# Reading a minibinder's interface with a DUF6884 protein

The surface this binder covers, on a DUF6884 domain-containing protein from Mycobacteriales, is made of helices, strands and loops, with nonpolar side chains lying among polar and charged ones. The binder is a helical miniprotein of 66 residues.

The target's sequence: MKGGVLVVVACAAAKREYPAPAAELYCSNHFTFMLTAARSEAADTTRVCGKPAGVAIVSALHGLVDLDTVIAPYDLKMGQPGACGPDLLAAQLCVRRPDEIIAMLPAAYLKALSAGVHLVNEAGIADIVLMDAFEAAPGIGYQRGVAASLLRNAGSIGTARLASIEVDSADG

The starting binder's sequence: MSYKDVRLPLAELRYIYKVMKKRMDNLGMSFEETVDYIKENLEIGKEKSREELRVIMAYILERYMR

Predicted structure:
């Protein structure tokens, strides 16, 4: 889908031992938690704003991967020889062309994605806005806190408050 | 003042952004009407001064809503 909002999470070292859709291949508790939060934030964005939104994974081997794409297990970490770099990500972003990316990524993954976004934008191919979910305080504990906050707030406060306030505000 | 100076958690930043998209882009409210809406109707508006909220909203407009 061109346009819209793309929430991205990083792959994990722990993987199933057989090919699976990317969302099911990575099986660490941290990955599962981040993916759940990302799906929730994407759904909430569409519900509140009416904009298309989805989730993708940044794979150290494959770059940006759709959640339902079947991939085989692999043993490669970001920063190792052969790992996904800015050129691959830029090529994939030229095809995807999201309006916005919300990055829920560790530093090494964010660095590569940021460079890929920069390449595409500087080439004039797209004008992607990148939001770093962990900008204020990088670290796994803070990152899980951010994800928890997205889950806590989704669907209850935003929807109920917006609907209630719009009804009440219509008389003001 | 920058976003980091305000120390806003991402979930709250995303919430303000989504309210701004709905109120300003979809419903056509002005920037200042949206400030008033948030201050009067939402918990995060009650927790922030008007000046802090304007800084956050300006940052969001400039960086994320263009």

Every structure here is modelled, and every verdict on binding is a prediction drawn from the modelled interface rather than a measurement. Each candidate is made by editing the best design so far and is then compared with it.

## The binder's first helix

Does R14Y tend to improve or spoil predicted binding? It tends to spoil it. The edit replaces a flexible, positively charged side chain in the binder's first helix with a neutral aromatic one. Neither the starting design nor this candidate can be placed reliably on the target, so no contact explains the drop.

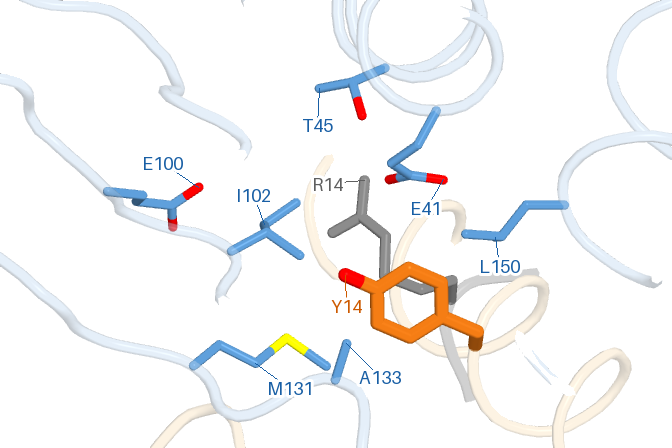
R14Y, with the old side chain in gray, the new one in orange and target residues, including E41, T45, E100 and I102, in blue. Only one of the repeated predictions is pictured each time, with dashes for its possible hydrogen bonds; the description keeps to bonds found in a majority of the models.

Is the R14S+K18I candidate expected to bind more tightly or more loosely than the starting design? More loosely. The first helix gives up two positive charges for a small polar serine and a branched, nonpolar isoleucine. The binding geometry is uncertain, and the loss cannot be divided between the edits.

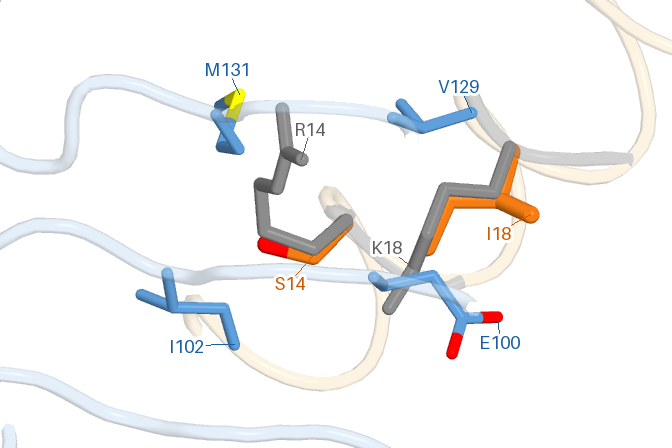
R14S+K18I with target I102, E100, V129 and M131, the old binder overlaid on the new pose.

Is R14Y+Y15Q tolerated without loss of predicted affinity? No, the prediction weakens. The aromatic ring effectively moves back one position, and the arginine disappears. R14Y is unfavorable alone, so this result, which comes without a dependable pose, says little about glutamine at binder position 15.

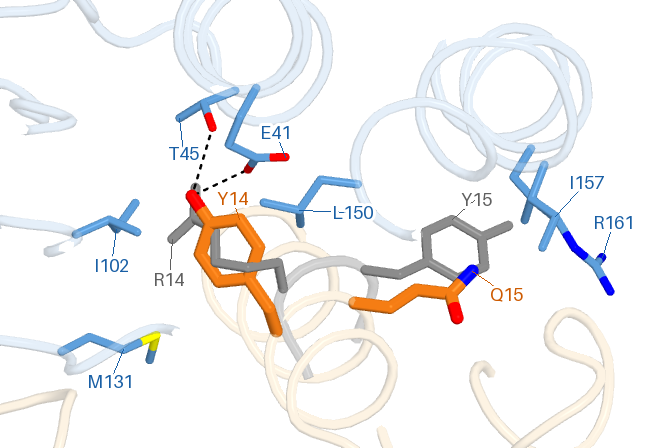
R14Y+Y15Q with target residues including E41, I102, L150 and I157.

How should K18E rank against the best design so far in predicted binding? Below it. The edit reverses a charge about one helical turn from the binder's R14. An acidic side chain may be unwelcome near the target's own acidic groups, although no trustworthy contacts support that inference.

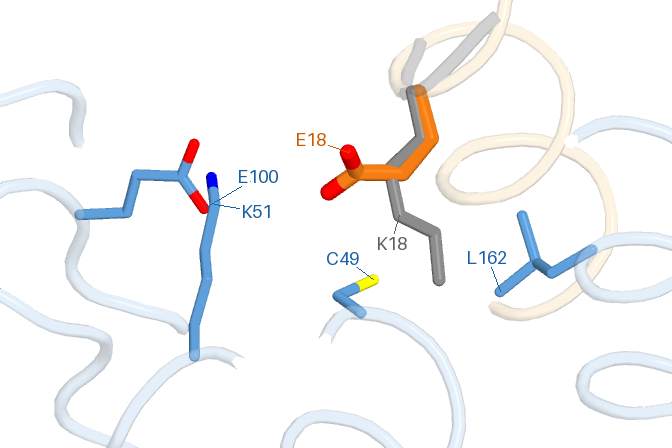
K18E with target C49, K51, E100 and L162, the old binder overlaid on the new pose.

Does A11I help or harm modelled binding? It harms it. Isoleucine is bulkier than alanine and somewhat less inclined to form a helix. Either property could matter in this part of the first helix, but the binder's placement is too uncertain to tell.

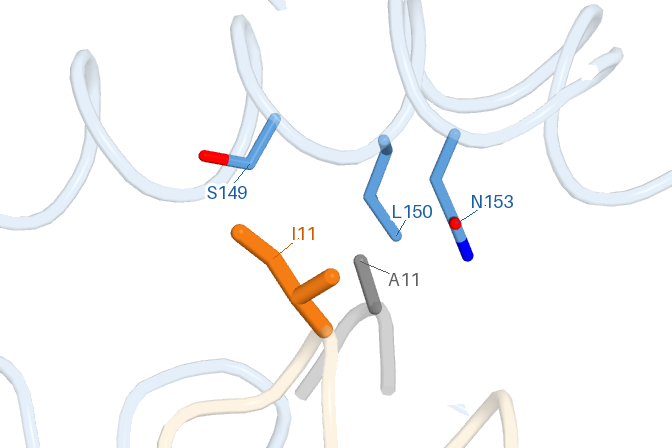
A11I with target S149, L150 and N153.

## The first helix and its companion helices

Would L10Y+Y37F be expected to tighten or loosen binding? Neither; it is predicted to bind about as well, and the starting design stays. The first helix gains a ring bearing a hydroxyl, while a ring in the second helix loses its hydroxyl. With no settled pose, two neutral edits cannot be told from two that cancel.

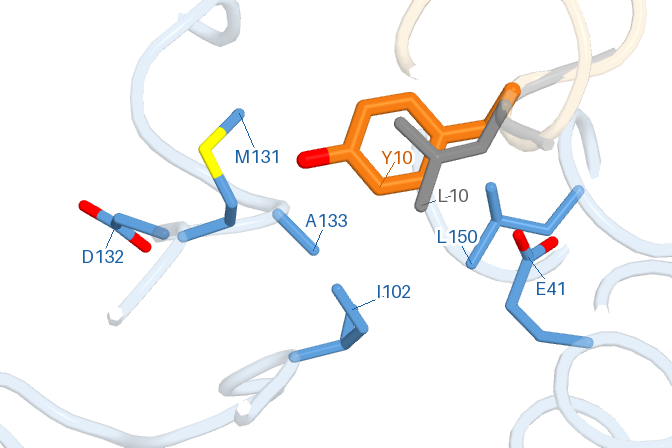
L10Y with target residues including I102, M131, A133 and L150, the old binder overlaid on the new pose.

Can the binder take R14F without losing predicted affinity? No, it loses some. Phenylalanine is tyrosine without the hydroxyl, so that group alone is unlikely to explain the R14Y result. There is again no reliable interface to inspect.

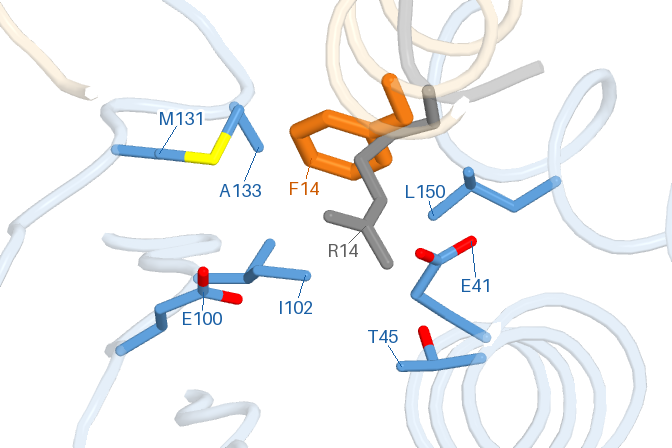
R14F with target residues including E41, E100, I102 and M131.

Where does R14L rank against the best design so far in computed binding? Below it. Leucine is nonpolar, suits helices and is smaller than the aromatic side chains. Although the pose is unresolved, this suggests that the trouble lies more in losing arginine than in adding a ring.

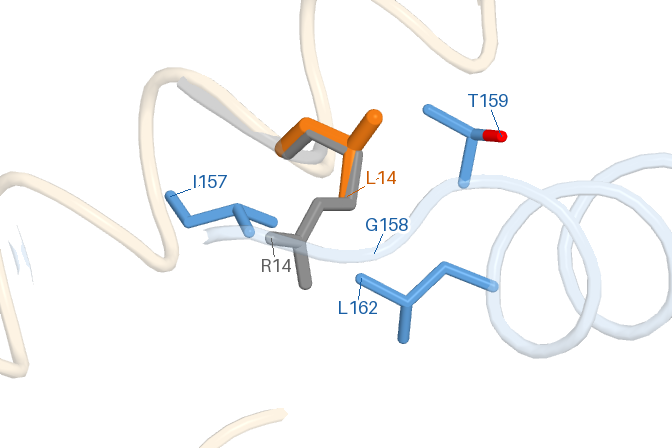
R14L with target I157, G158, T159 and L162, the old binder overlaid on the new pose.

Does R63K improve or spoil predicted binding? It seems to do neither, and it is not carried forward. Lysine preserves the positive charge at this site in the binder's fourth helix, which may be enough, though neither version offers dependable contacts to check.

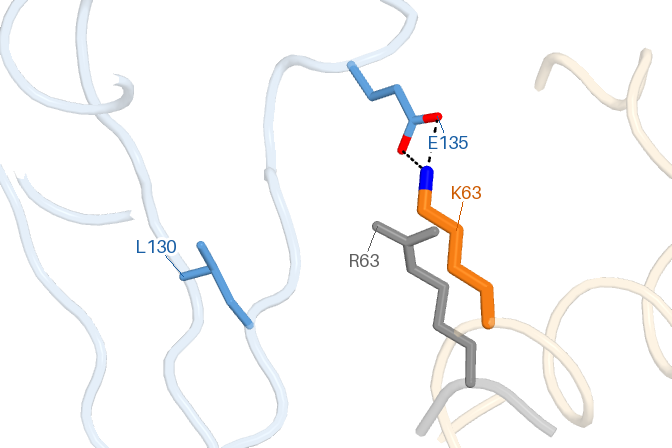
R63K with target L130 and E135.

Is R14L+N41Y modelled to bind more tightly or more loosely than the best design so far? More loosely. An aromatic side chain in place of the second helix's asparagine fails to make up for R14L. Its own effect is unknown, as is this candidate's position on the target.

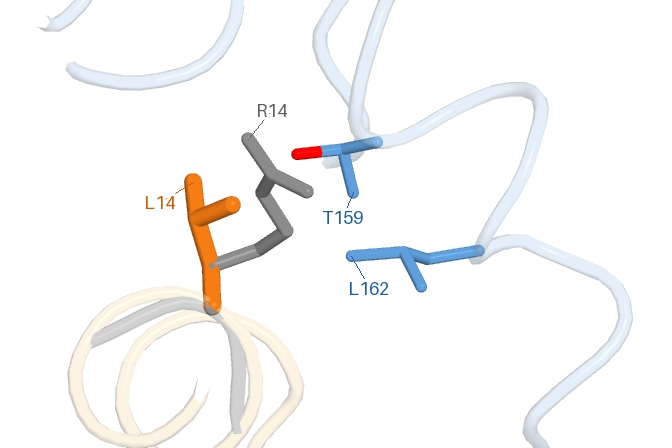
R14L with target T159 and L162, the old binder overlaid on the new pose.

Is R14E tolerated with predicted affinity intact? No, the prediction falls. Glutamate shortens the side chain and reverses its charge. Repulsion from acidic target residues is conceivable, but no firm pose shows it, and neutral replacements also lose ground.

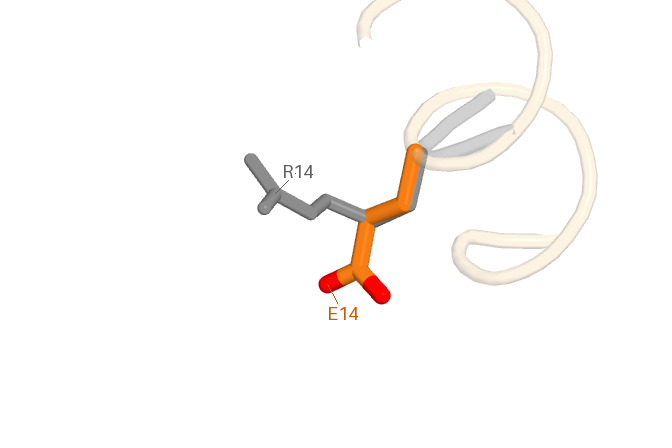
R14E, the old binder overlaid on the new pose, with no target residue near enough to draw.

How does R14K rank against the best design so far in predicted binding? Below it, so the starting design still stands. Contacts remain uncertain, but positive charge alone appears insufficient at binder position 14. A reasonable inference is that the site needs arginine's reach and its flat guanidinium group, which can donate hydrogen bonds in several directions.

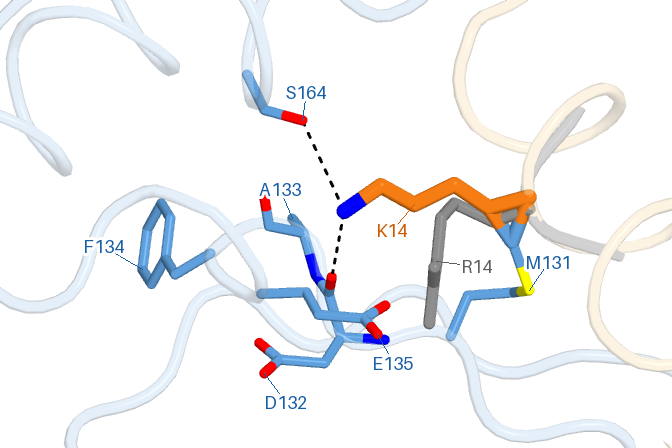
R14K with target residues including M131, D132 and E135, the old binder overlaid on the new pose.

## Toward either end of the first helix

Does L10F tend to improve or spoil predicted binding? It improves it greatly, and this candidate becomes the best design so far. With leucine the binder has no dependable placement; now it settles with its F10 against target I102, M131, A133 and V146.

These residues form a nonpolar patch where strands, a loop and a helix meet, and a broad, rigid ring plausibly fills it better than leucine does. L10Y+Y37F also supplies a ring, yet brings no gain. Burying tyrosine's hydroxyl may be costly, although the accompanying edit clouds that comparison.

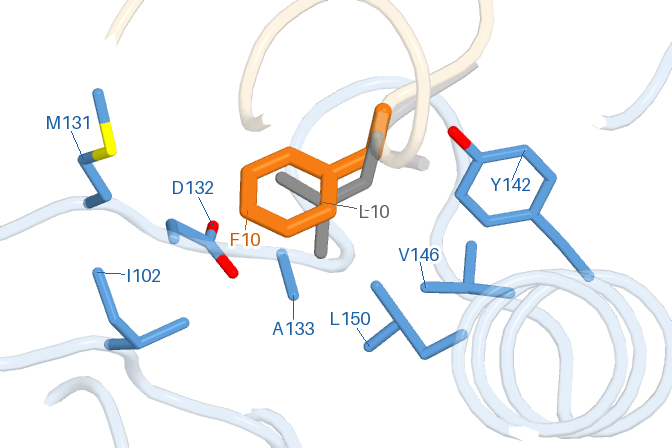
L10F with target residues including I102, M131, A133 and V146.

With F10 in place, is R23N expected to make binding tighter or looser? Tighter, and the edit is kept. Neither arginine nor asparagine at this first-helix position keeps a steady contact with the target, so direct contacts do not explain the gain.

The pose does shift. Binder R14 trades packing against target E41 for L150, binder Y15 meets target N153, and binder K18 moves from target T45 and V48 to I157. The benefit may come indirectly from this reseating of the helix.

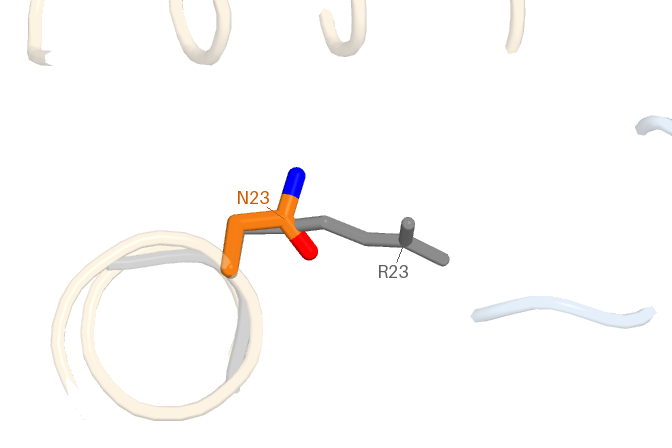
R23N, the old binder overlaid on the new pose, with no target residue near enough to draw.

## The fourth helix and the target's strand

Is Y64F tolerated without loss of predicted affinity? No, the predicted loss is large, and the tyrosine stays. Binder Y64, in the fourth helix, rests against the target's strand residues V129 and M131. With phenylalanine there, the binder no longer finds a reliable pose.

Only a hydroxyl is removed, and it has no identified hydrogen bond to the target, so the contacts leave the size of the effect unexplained. Nonpolar neighbours do not guarantee that phenylalanine can stand in for tyrosine.

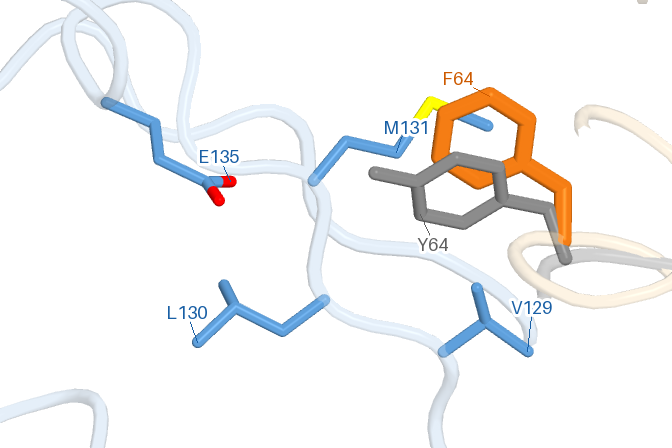
Y64F with target V129, L130, M131 and E135, the candidate overlaid on the earlier design's pose.

## The first helix and the target's loop around I157

How should Y15R rank against the best design so far in modelled binding? Below it. Binder Y15 lies against target N153 and I157 and hydrogen-bonds to S156. Arginine still touches target N153 and bonds to its backbone, but gives up S156 and I157.

As the pose shifts, binder F10 gains target L150, the backbone of binder A11 bonds to target N153, and binder K18 reaches target T45. Meanwhile binder R14 leaves target L150, and binder K18 and V19 both leave target I157. Uncovering that nonpolar loop residue may cost more than the new contacts return.

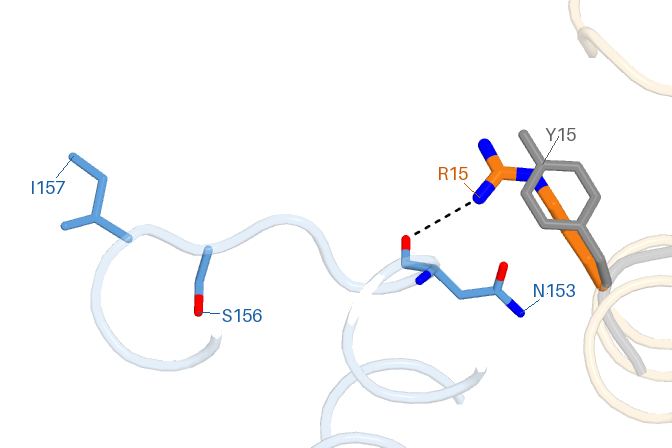
Y15R with target N153, S156 and I157.

Does Y15Q+K22R help or harm predicted binding? It helps, and both edits are carried forward. Binder Q15 keeps the contact with target I157 while dropping tyrosine's contacts with N153 and S156. Binder K22 touches only target V48, whereas R22 also lies against target L162 and hydrogen-bonds to the backbone of G158.

Elsewhere, binder Y37 bonds to that same glycine's backbone, binder L42 meets target I157, and binder K18 regains target T45. Arginine's long stem and polar tip suit a site offering both nonpolar surface and accessible backbone, and the smaller glutamine may let the loop nestle closer. Neither edit is tested alone, so the credit belongs to the pair.

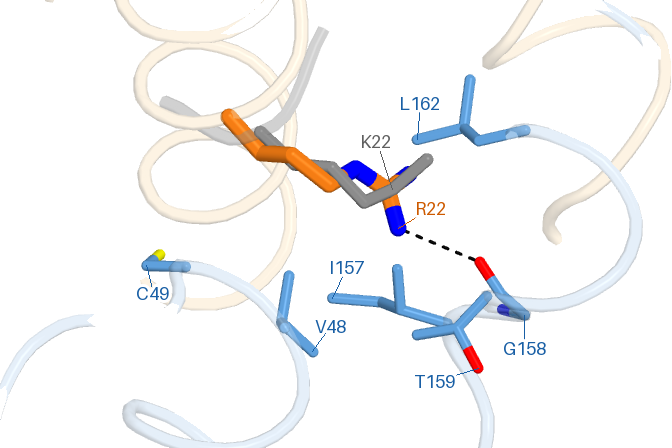
K22R with target residues including V48, I157, G158 and L162.

Is Q15M+Y17G predicted to bind more tightly or more loosely than the best design so far? Neither; it comes out about level and is not kept. Methionine retains glutamine's contact with target I157 and adds N153. Glycine has no lasting contact with the target, whereas binder Y17 hydrogen-bonds to target E100 and lies against E100 and M131.

Binder R14 also loses its salt bridge to target E100, and binder F10 loses touch with target D132. Binder K21 gains target C49 but approaches the like charge of target K51. Gains may offset losses, or the lost contacts may matter little; the paired edits leave this open.

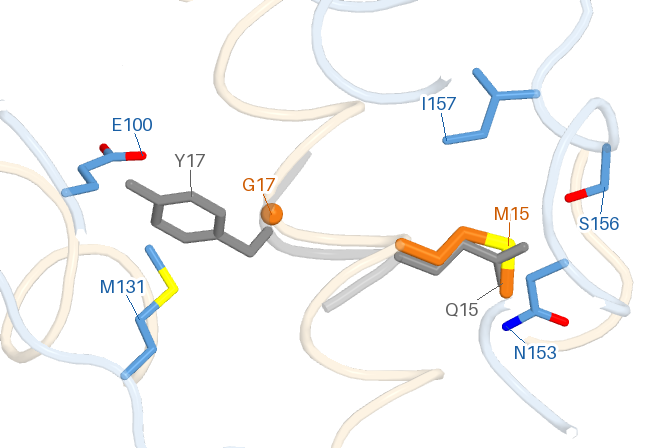
Q15M+Y17G with target E100, M131, N153, S156 and I157.

## The whole interface

The best design overall carries L10F+Y15Q+K22R+R23N. It ranks far above the start in predicted binding, and its interface is modelled with confidence.

Its sequence: MSYKDVRLPFAELRQIYKVMKRNMDNLGMSFEETVDYIKENLEIGKEKSREELRVIMAYILERYMR

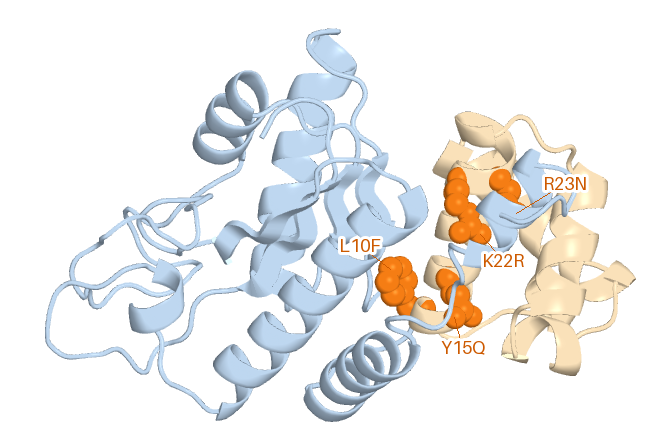
The whole final complex, with the target in pale blue, the binder in pale orange and the side chains that differ from the start as orange spheres.

What does this target want from a binder? The predictions favor a first helix that matches both its nonpolar and its acidic patches. At binder position 10 they favor phenylalanine, seated among target I102, M131, A133, V146 and L150. Beside it, a small alanine at position 11 fits against target S149 and L150. Binder R14 forms salt bridges with target E41 and E100 and a hydrogen bond with T45, while binder K18 pairs with target E41 and D44. These final contacts offer a plausible reason for the preference for R14 and K18, although replacements are tested only in the starting design.

Around the target's loop, the predictions favor covering I157, here with binder Q15, K18, V19 and L42, and bonding to the backbone of target G158, here with binder R22 and Y37. In the binder, Q15 and R22 are supported as a pair, and N23 appears to help indirectly. In the fourth helix, the predictions favor tyrosine at position 64, against target V129 and M131. Binder R63 pairs with target E135, though lysine does about as well in the starting design.

The edits to avoid, on these predictions, are replacing the binder's R14 even with lysine, reversing the charge at 18, enlarging A11 to isoleucine, putting arginine at 15 and removing the hydroxyl from Y64.